# Mutating a minibinder against copper-exporting P-type ATPase A

The target is copper-exporting P-type ATPase A from Clostridia, possibly a single domain of it.

Target sequence: METVAFNVPTLSCGACSDKIQENVKGIKGVTNSSVDLKSQQLKVEYNPSDISPEEIKNHISKMGYEVL

Starting binder sequence: SLDTLAKAIEKLREKFKADPKNPDVVIDIMANLYDITQRADERGGPGGDRIIEKADDLIRPIVQAIKQNPELLRAYQAWQERMRRQD

The two are predicted to dock like this:
Amino acid sequence: METVAFNVPTLSCGACSDKIQENVKGIKGVTNSSVDLKSQQLKVEYNPSDISPEEIKNHISKMGYEVL
Amino acid sequence: SLDTLAKAIEKLREKFKADPKNPDVVIDIMANLYDITQRADERGGPGGDRIIEKADDLIRPIVQAIKQNPELLRAYQAWQERMRRQD
Repeated sequence: METVAFNVPTLSCGACSDKIQENVKGIKGVTNSSVDLKSQQLKVEYNPSDISPEEIKNHISKMGYEVL
Repeated sequence: SLDTLAKAIEKLREKFKADPKNPDVVIDIMANLYDITQRADERGGPGGDRIIEKADDLIRPIVQAIKQNPELLRAYQAWQERMRRQD
């Protein structure tokens, strides 16, 4: 298991945090997620055998979130 | 009020159009959008959700501009770090 952080400028509130975490947990290979609203960071725990950080970023982007 | 928040977003949109590459201006806009979305979330309901969506519609093109301009990117990331440390 590895962890990666994404910079997501639309993360500014609890409802936004809950929604992105729910959506991200549905990605194959993702095992957990957490949000730091003050830094706008989405931290994702994943299995590198199943998915890469770039693939996770692509899923997040397709959901309508901007990733720096 | 929800109307006040919507009007504030529109003023920020015009401010961005007028000066889209100035780091001080762009960061101020992003900071205000952050605050607006927090206030909309506290209010809740369909009206609050609509305001958050409206703010996100402005955030997306600004983030694209930030990604394409290293000066804007550095300024925005410095702002995020300052926010992180203020707690």

All structures and outcomes here come from computation, and none has been measured in an experiment.

Step 1. Y34W and Q38M, both in binder helix 2, weaken the modelled interaction. In the starting design, Y34 rests against target S12 and Q40 and hydrogen-bonds to the backbone of target L37, while Q38 bonds to the backbone of target S12. The variant has no reliable pose, but losing the hydroxyl and amide that make these bonds is a plausible cause. The starting design remains the running best.

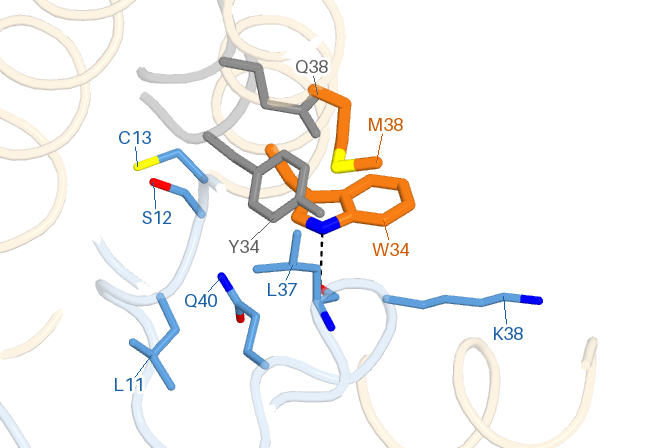
Y34W and Q38M near target S12, L37 and Q40, with old side chains in gray, new ones in orange and target residues in blue. Throughout, dashed lines are the polar contacts of just the one model drawn; the text goes by what most predictions agree on, which may be fewer bonds.

Step 2. With D56T and V63Y in helix 3, the modelled interaction gets much weaker. Binder D56 normally lies against target T10, and V63 fits among target P9, E66 and L68. A tyrosine may be too large for that space, though the variant cannot be placed with confidence and either mutation could be responsible. Both are dropped.

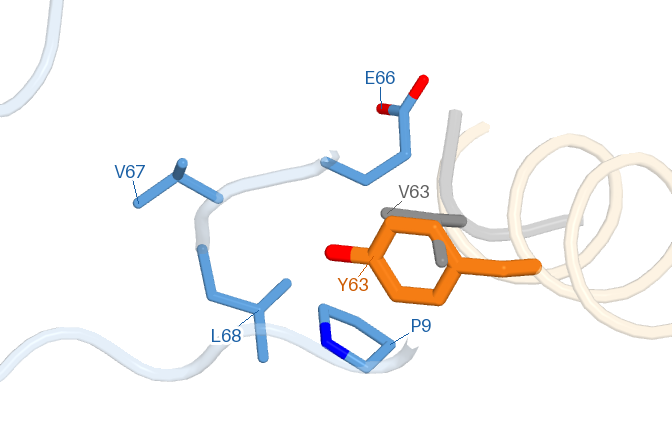
V63Y with target P9, E66, V67 and L68.

Step 3. I52M in helix 3 and R84I in helix 4 give a weaker modelled interaction. Beforehand, binder I52 only grazes target C13 and C16, and R84 leans on target S39. Isoleucine may suit that polar spot poorly, but the new contacts are uncertain and the two effects cannot be separated. Neither mutation is kept.

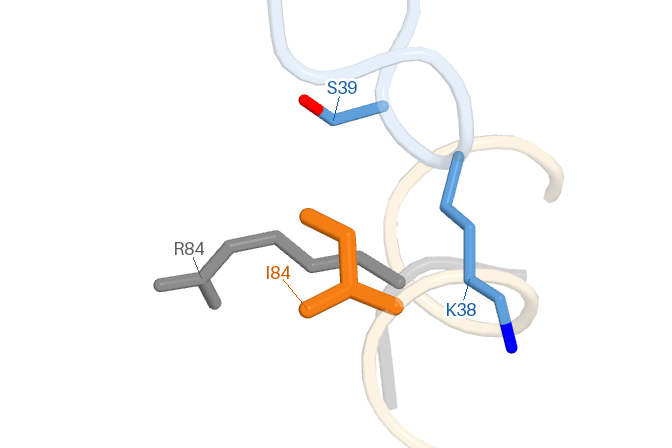
R84I beside target K38 and S39.

Step 4. D87L, at the binder's C-terminus, makes the modelled interaction weaker. The aspartate lies against target K38 and forms a salt bridge with it. Leucine has no charge to offer the lysine, which likely explains the loss, although no dependable pose shows where it ends up. D87 stays.

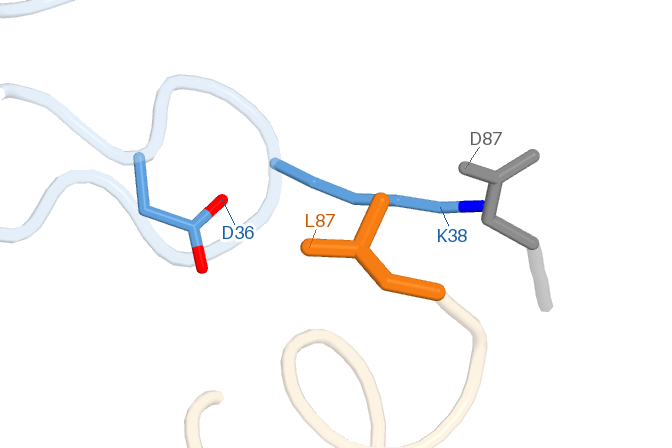
D87L with target D36 and K38.

Step 5. The modelled interaction gets stronger with M83E in helix 4. Both methionine and glutamate only brush target K38, so the local contacts do not explain the gain. Elsewhere, binder Y34 moves its hydrogen bond from the backbone of target L37 to that of P9, and binder T37 settles against target S12, bonding to its backbone instead of its side chain. Binder D56 loses its packing against target T10. This variant becomes the running best.

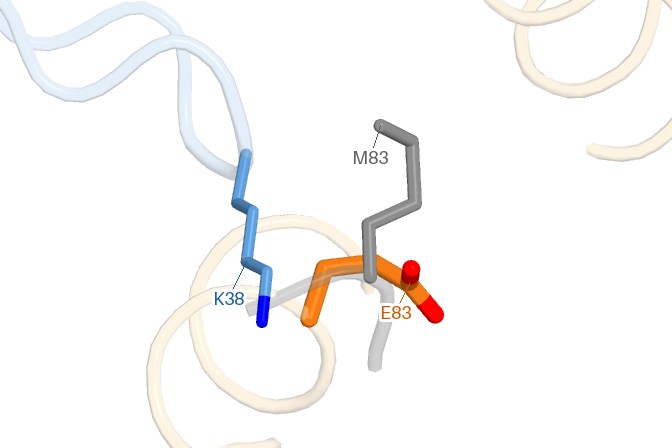
M83E near target K38.

Step 6. Combining K67L in helix 3 with Y76I in helix 4 leaves the modelled interaction much weaker. In the running best, K67 forms a salt bridge with target E66 and touches target L68, while Y76 covers target P9 and L68. The variant has no trustworthy pose and is discarded. Losing the charge, the broad ring or both could account for the result.

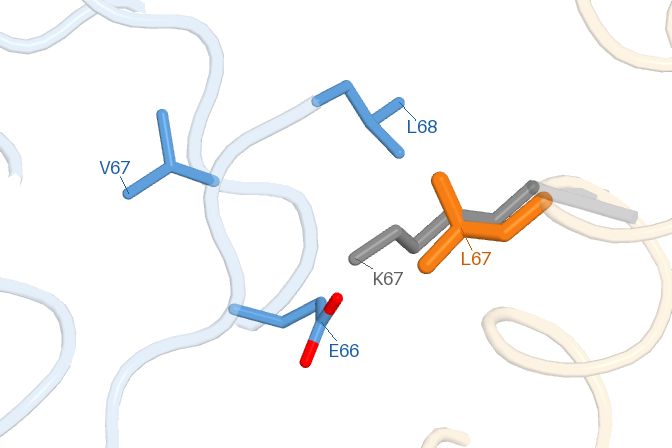
K67L, laid onto the earlier design's pose, with target E66, V67 and L68.

Step 7. Y76F strengthens the modelled interaction. Phenylalanine keeps the tyrosine's contacts with target P9 and L68 and lacks only its hydroxyl. A fully nonpolar ring probably suits these two hydrophobic side chains better, since it carries no polar group that needs water or a bonding partner. F76 joins the running best.

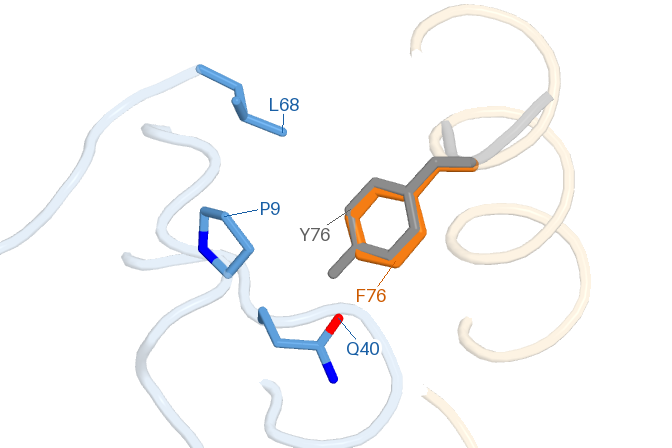
Y76F with target P9, Q40 and L68.

Step 8. R84S leaves the modelled interaction about the same. Arginine rests on target S39, whereas the short serine scarcely reaches target D36, K38 and S39. Nearby, binder D87 gains packing against target K38 as the backbone of binder Q86 loses its bond to that lysine. The arginine seems to contribute little, but the running best is unchanged.

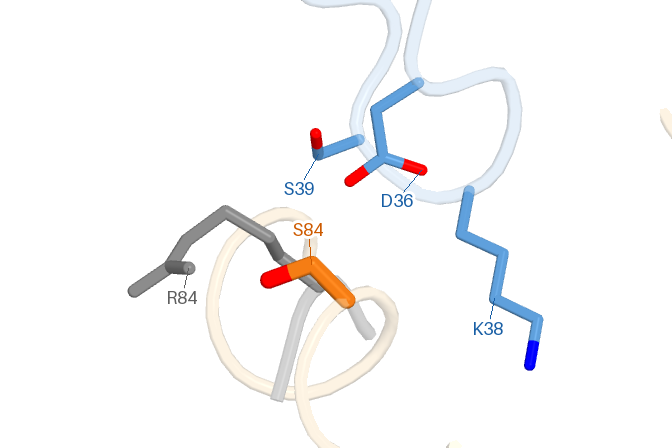
R84S near target D36, K38 and S39.

Step 9. After F76L, the modelled interaction is much weaker. The ring that covers target P9 and L68 is gone, and the binder no longer settles into a convincing pose. Leucine is also hydrophobic, so this patch appears to need the reach and flat face of an aromatic side chain. F76 is retained.

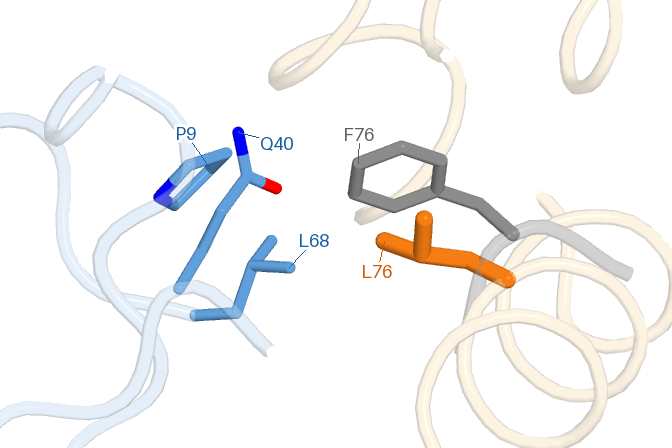
F76L with target P9, Q40 and L68.

Step 10. D41N in helix 2 and I59V in helix 3 greatly weaken the modelled interaction. Binder N41 still touches target C13 but lacks the aspartate's hydrogen bond to the backbone of target G14. The shorter V59 only skims target P9 and T10, where isoleucine sits against T10. The binder's tail also trades its Q86 bond to target K38 for packing by D87. Both mutations look conservative, yet each removes a contact that may matter, and both are rejected.

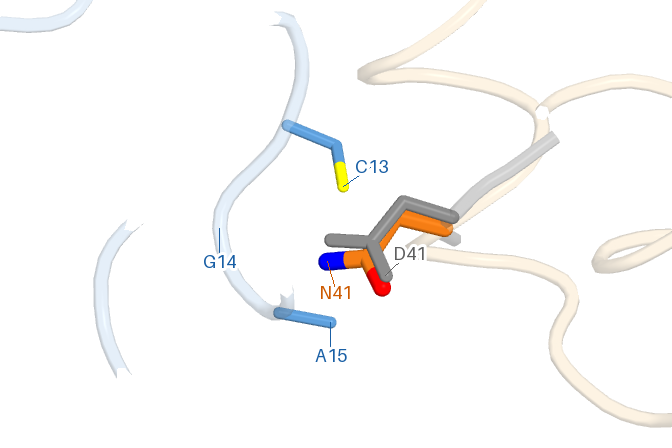
D41N beside target C13, G14 and A15.

Step 11. D49E and Q64R, both in helix 3, make the modelled interaction stronger. Binder position 49 has no lasting contact with the target before or after. At 64, a hydrogen bond to target E66 becomes a salt bridge with added packing, and binder K67 gains a bond to the backbone of target V67. The new charge pair is the likelier cause, although it is not tested alone. Both mutations carry forward.

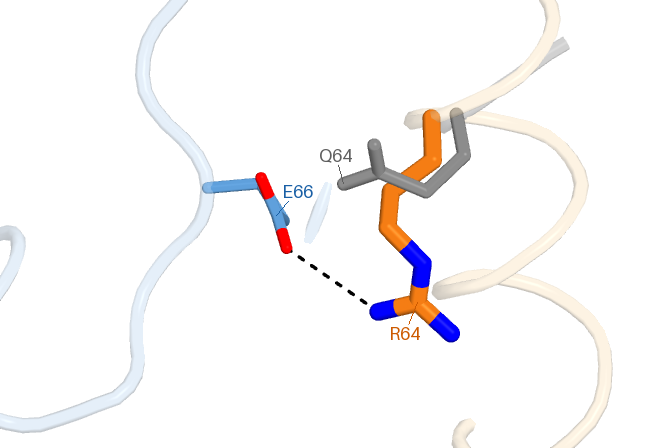
Q64R with target E66.

Step 12. A much weaker modelled interaction follows from V63R and K67M. In the running best, V63 nestles against target P9 and E66, and K67 engages target E66, the V67 backbone and L68. The variant's pose is uncertain. Arginine may crowd the valine's site, as tyrosine may in step 2, and methionine can make neither of the lysine's polar contacts. The pair is set aside.

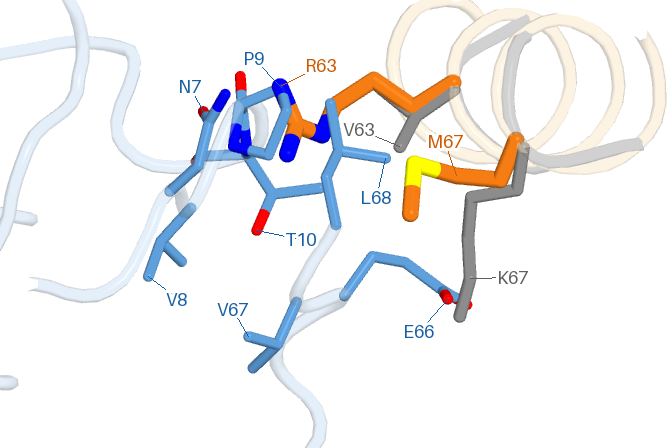
V63R and K67M, laid onto the earlier design's pose, near target P9, E66, V67 and L68.

Step 13. With Y34K and D56H, the modelled interaction gets stronger. Binder K34 stays against target S12, gives up the tyrosine's contacts with target P9 and Q40, and bonds to the backbone of target L37 and K38, whose carbonyls are natural partners for its amine. Binder H56 replaces the aspartate's bond to target S12 with one to the T10 backbone, and lies against target T10 and C16. Around them, binder T37 returns to the side chain of target S12, binder Q38 and D41 gain bonds to the backbone of target S12 and A15 respectively, and binder I52 leaves target C13. The gain may come from this reorganized network, and neither mutation can be credited alone. Both enter the running best.

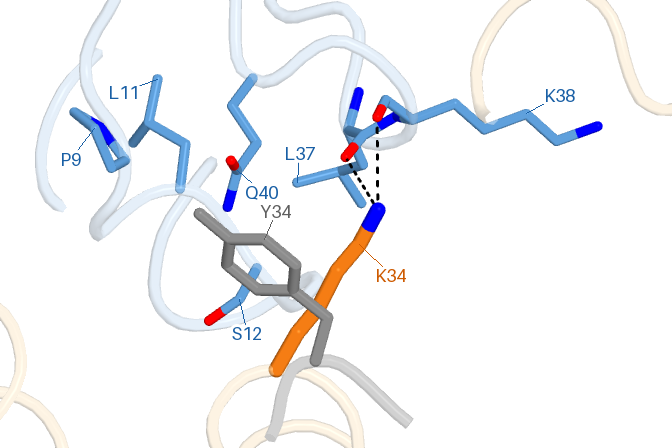
Y34K with target P9, S12, L37, K38 and Q40.

Step 14. T37H in helix 2 weakens the modelled interaction sharply. Histidine touches target S12 but loses the threonine's hydrogen bond to it, and binder D41 loses its bonds to the backbone of target G14 and A15. A new contact between binder I66 and target L68 does not compensate. The larger ring probably holds helix 2 away from this target loop, so T37 stays.

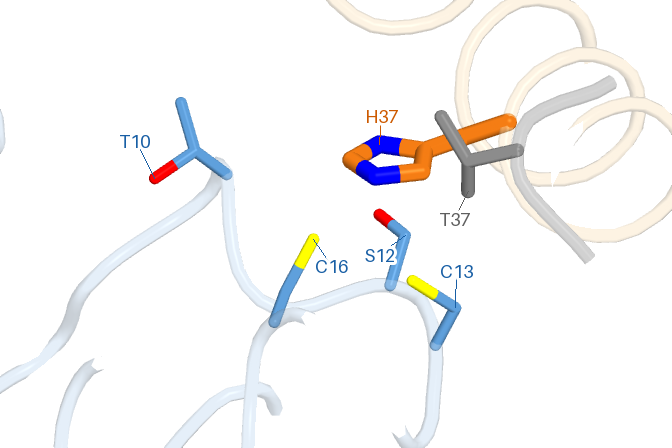
T37H near target T10, S12, C13 and C16.

Step 15. The modelled interaction is essentially unchanged by K11R and E83M. Binder position 11, in helix 1, makes no steady target contact in either form. The restored M83 rests on target K38, which glutamate only brushes. Despite step 5, a negative charge at 83 seems dispensable in this background. The running best keeps K11 and E83.

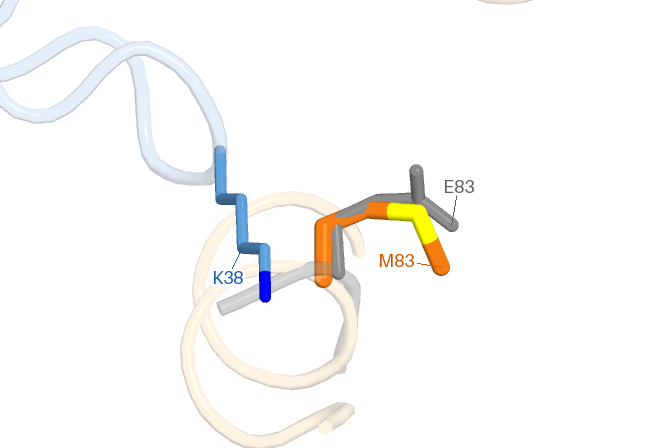
E83M near target K38.

Step 16. D19A, in a binder loop, and L73A, in helix 4, make little difference to the modelled interaction. Position 19 has no persistent target contact either way. Alanine at 73 loses the leucine's contact with target L68, but binder I66 and Q77 now meet that residue, which may compensate, and binder R84 reaches target D36. Neither mutation is adopted.

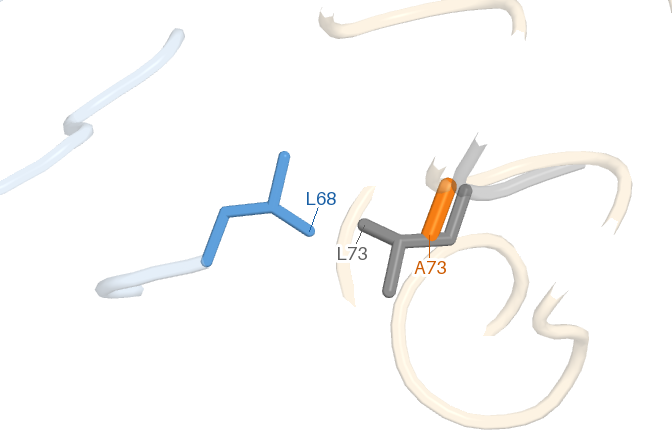
L73A with target L68.

Step 17. With I66M in helix 3, the modelled interaction holds about level. Isoleucine only grazes target L68, and methionine makes no steady contact, so there seems little to lose here. A salt bridge appears between binder E53 and target K19 without a net benefit. I66 remains.

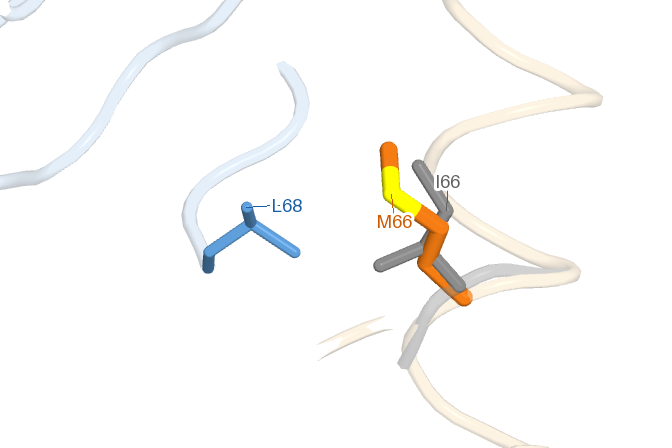
I66M near target L68.

The best design overall is the one from step 13, carrying Y34K, D49E, D56H, Q64R, Y76F and M83E. Its modelled interaction is much stronger than that of the starting design, and its interface is predicted with confidence.

Final binder sequence: SLDTLAKAIEKLREKFKADPKNPDVVIDIMANLKDITQRADERGGPGGERIIEKAHDLIRPIVRAIKQNPELLRAFQAWQERERRQD

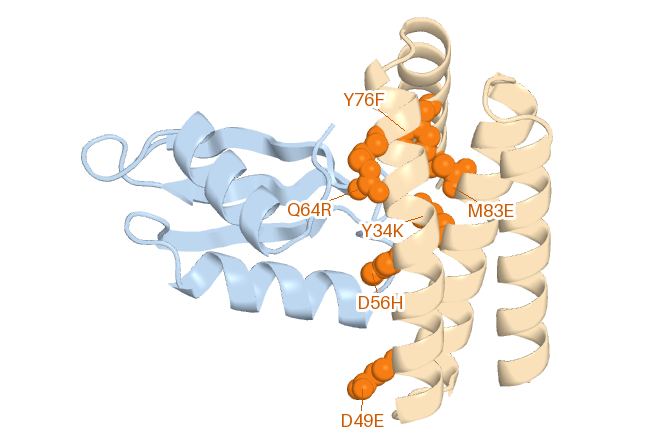
The whole final complex, with the target in pale blue, the binder in pale orange and side chains that differ from the start as orange spheres.

The predictions favor a binder that meets the target's T10 to C16 stretch with well-fitted hydrogen-bonding groups: a small hydroxyl side chain at binder position 37, glutamine at 38, aspartate at 41 and histidine at 56. Lysine at 34, introduced together with that histidine, extends the network to the backbone of target L37 and K38. Against target P9 and L68 they favor an aromatic ring at binder 76, preferably phenylalanine, supported by isoleucine at 59 and a compact valine at 63. They also favor complementary charges, with binder R64 and K67 facing target E66, and binder D87 facing target K38.

Single mutations argue most clearly against a bulky histidine at binder 37, leucine in place of the ring at 76 and loss of the acid at 87. Paired mutations suggest also avoiding large residues at 63, nonpolar ones at 67, a neutral one at 41 and a shorter one at 59. Binder positions 11, 19, 66 and 73 appear tolerant of the changes tried, 83 accepts glutamate or methionine in the final background, and 84 accepts serine with little predicted effect.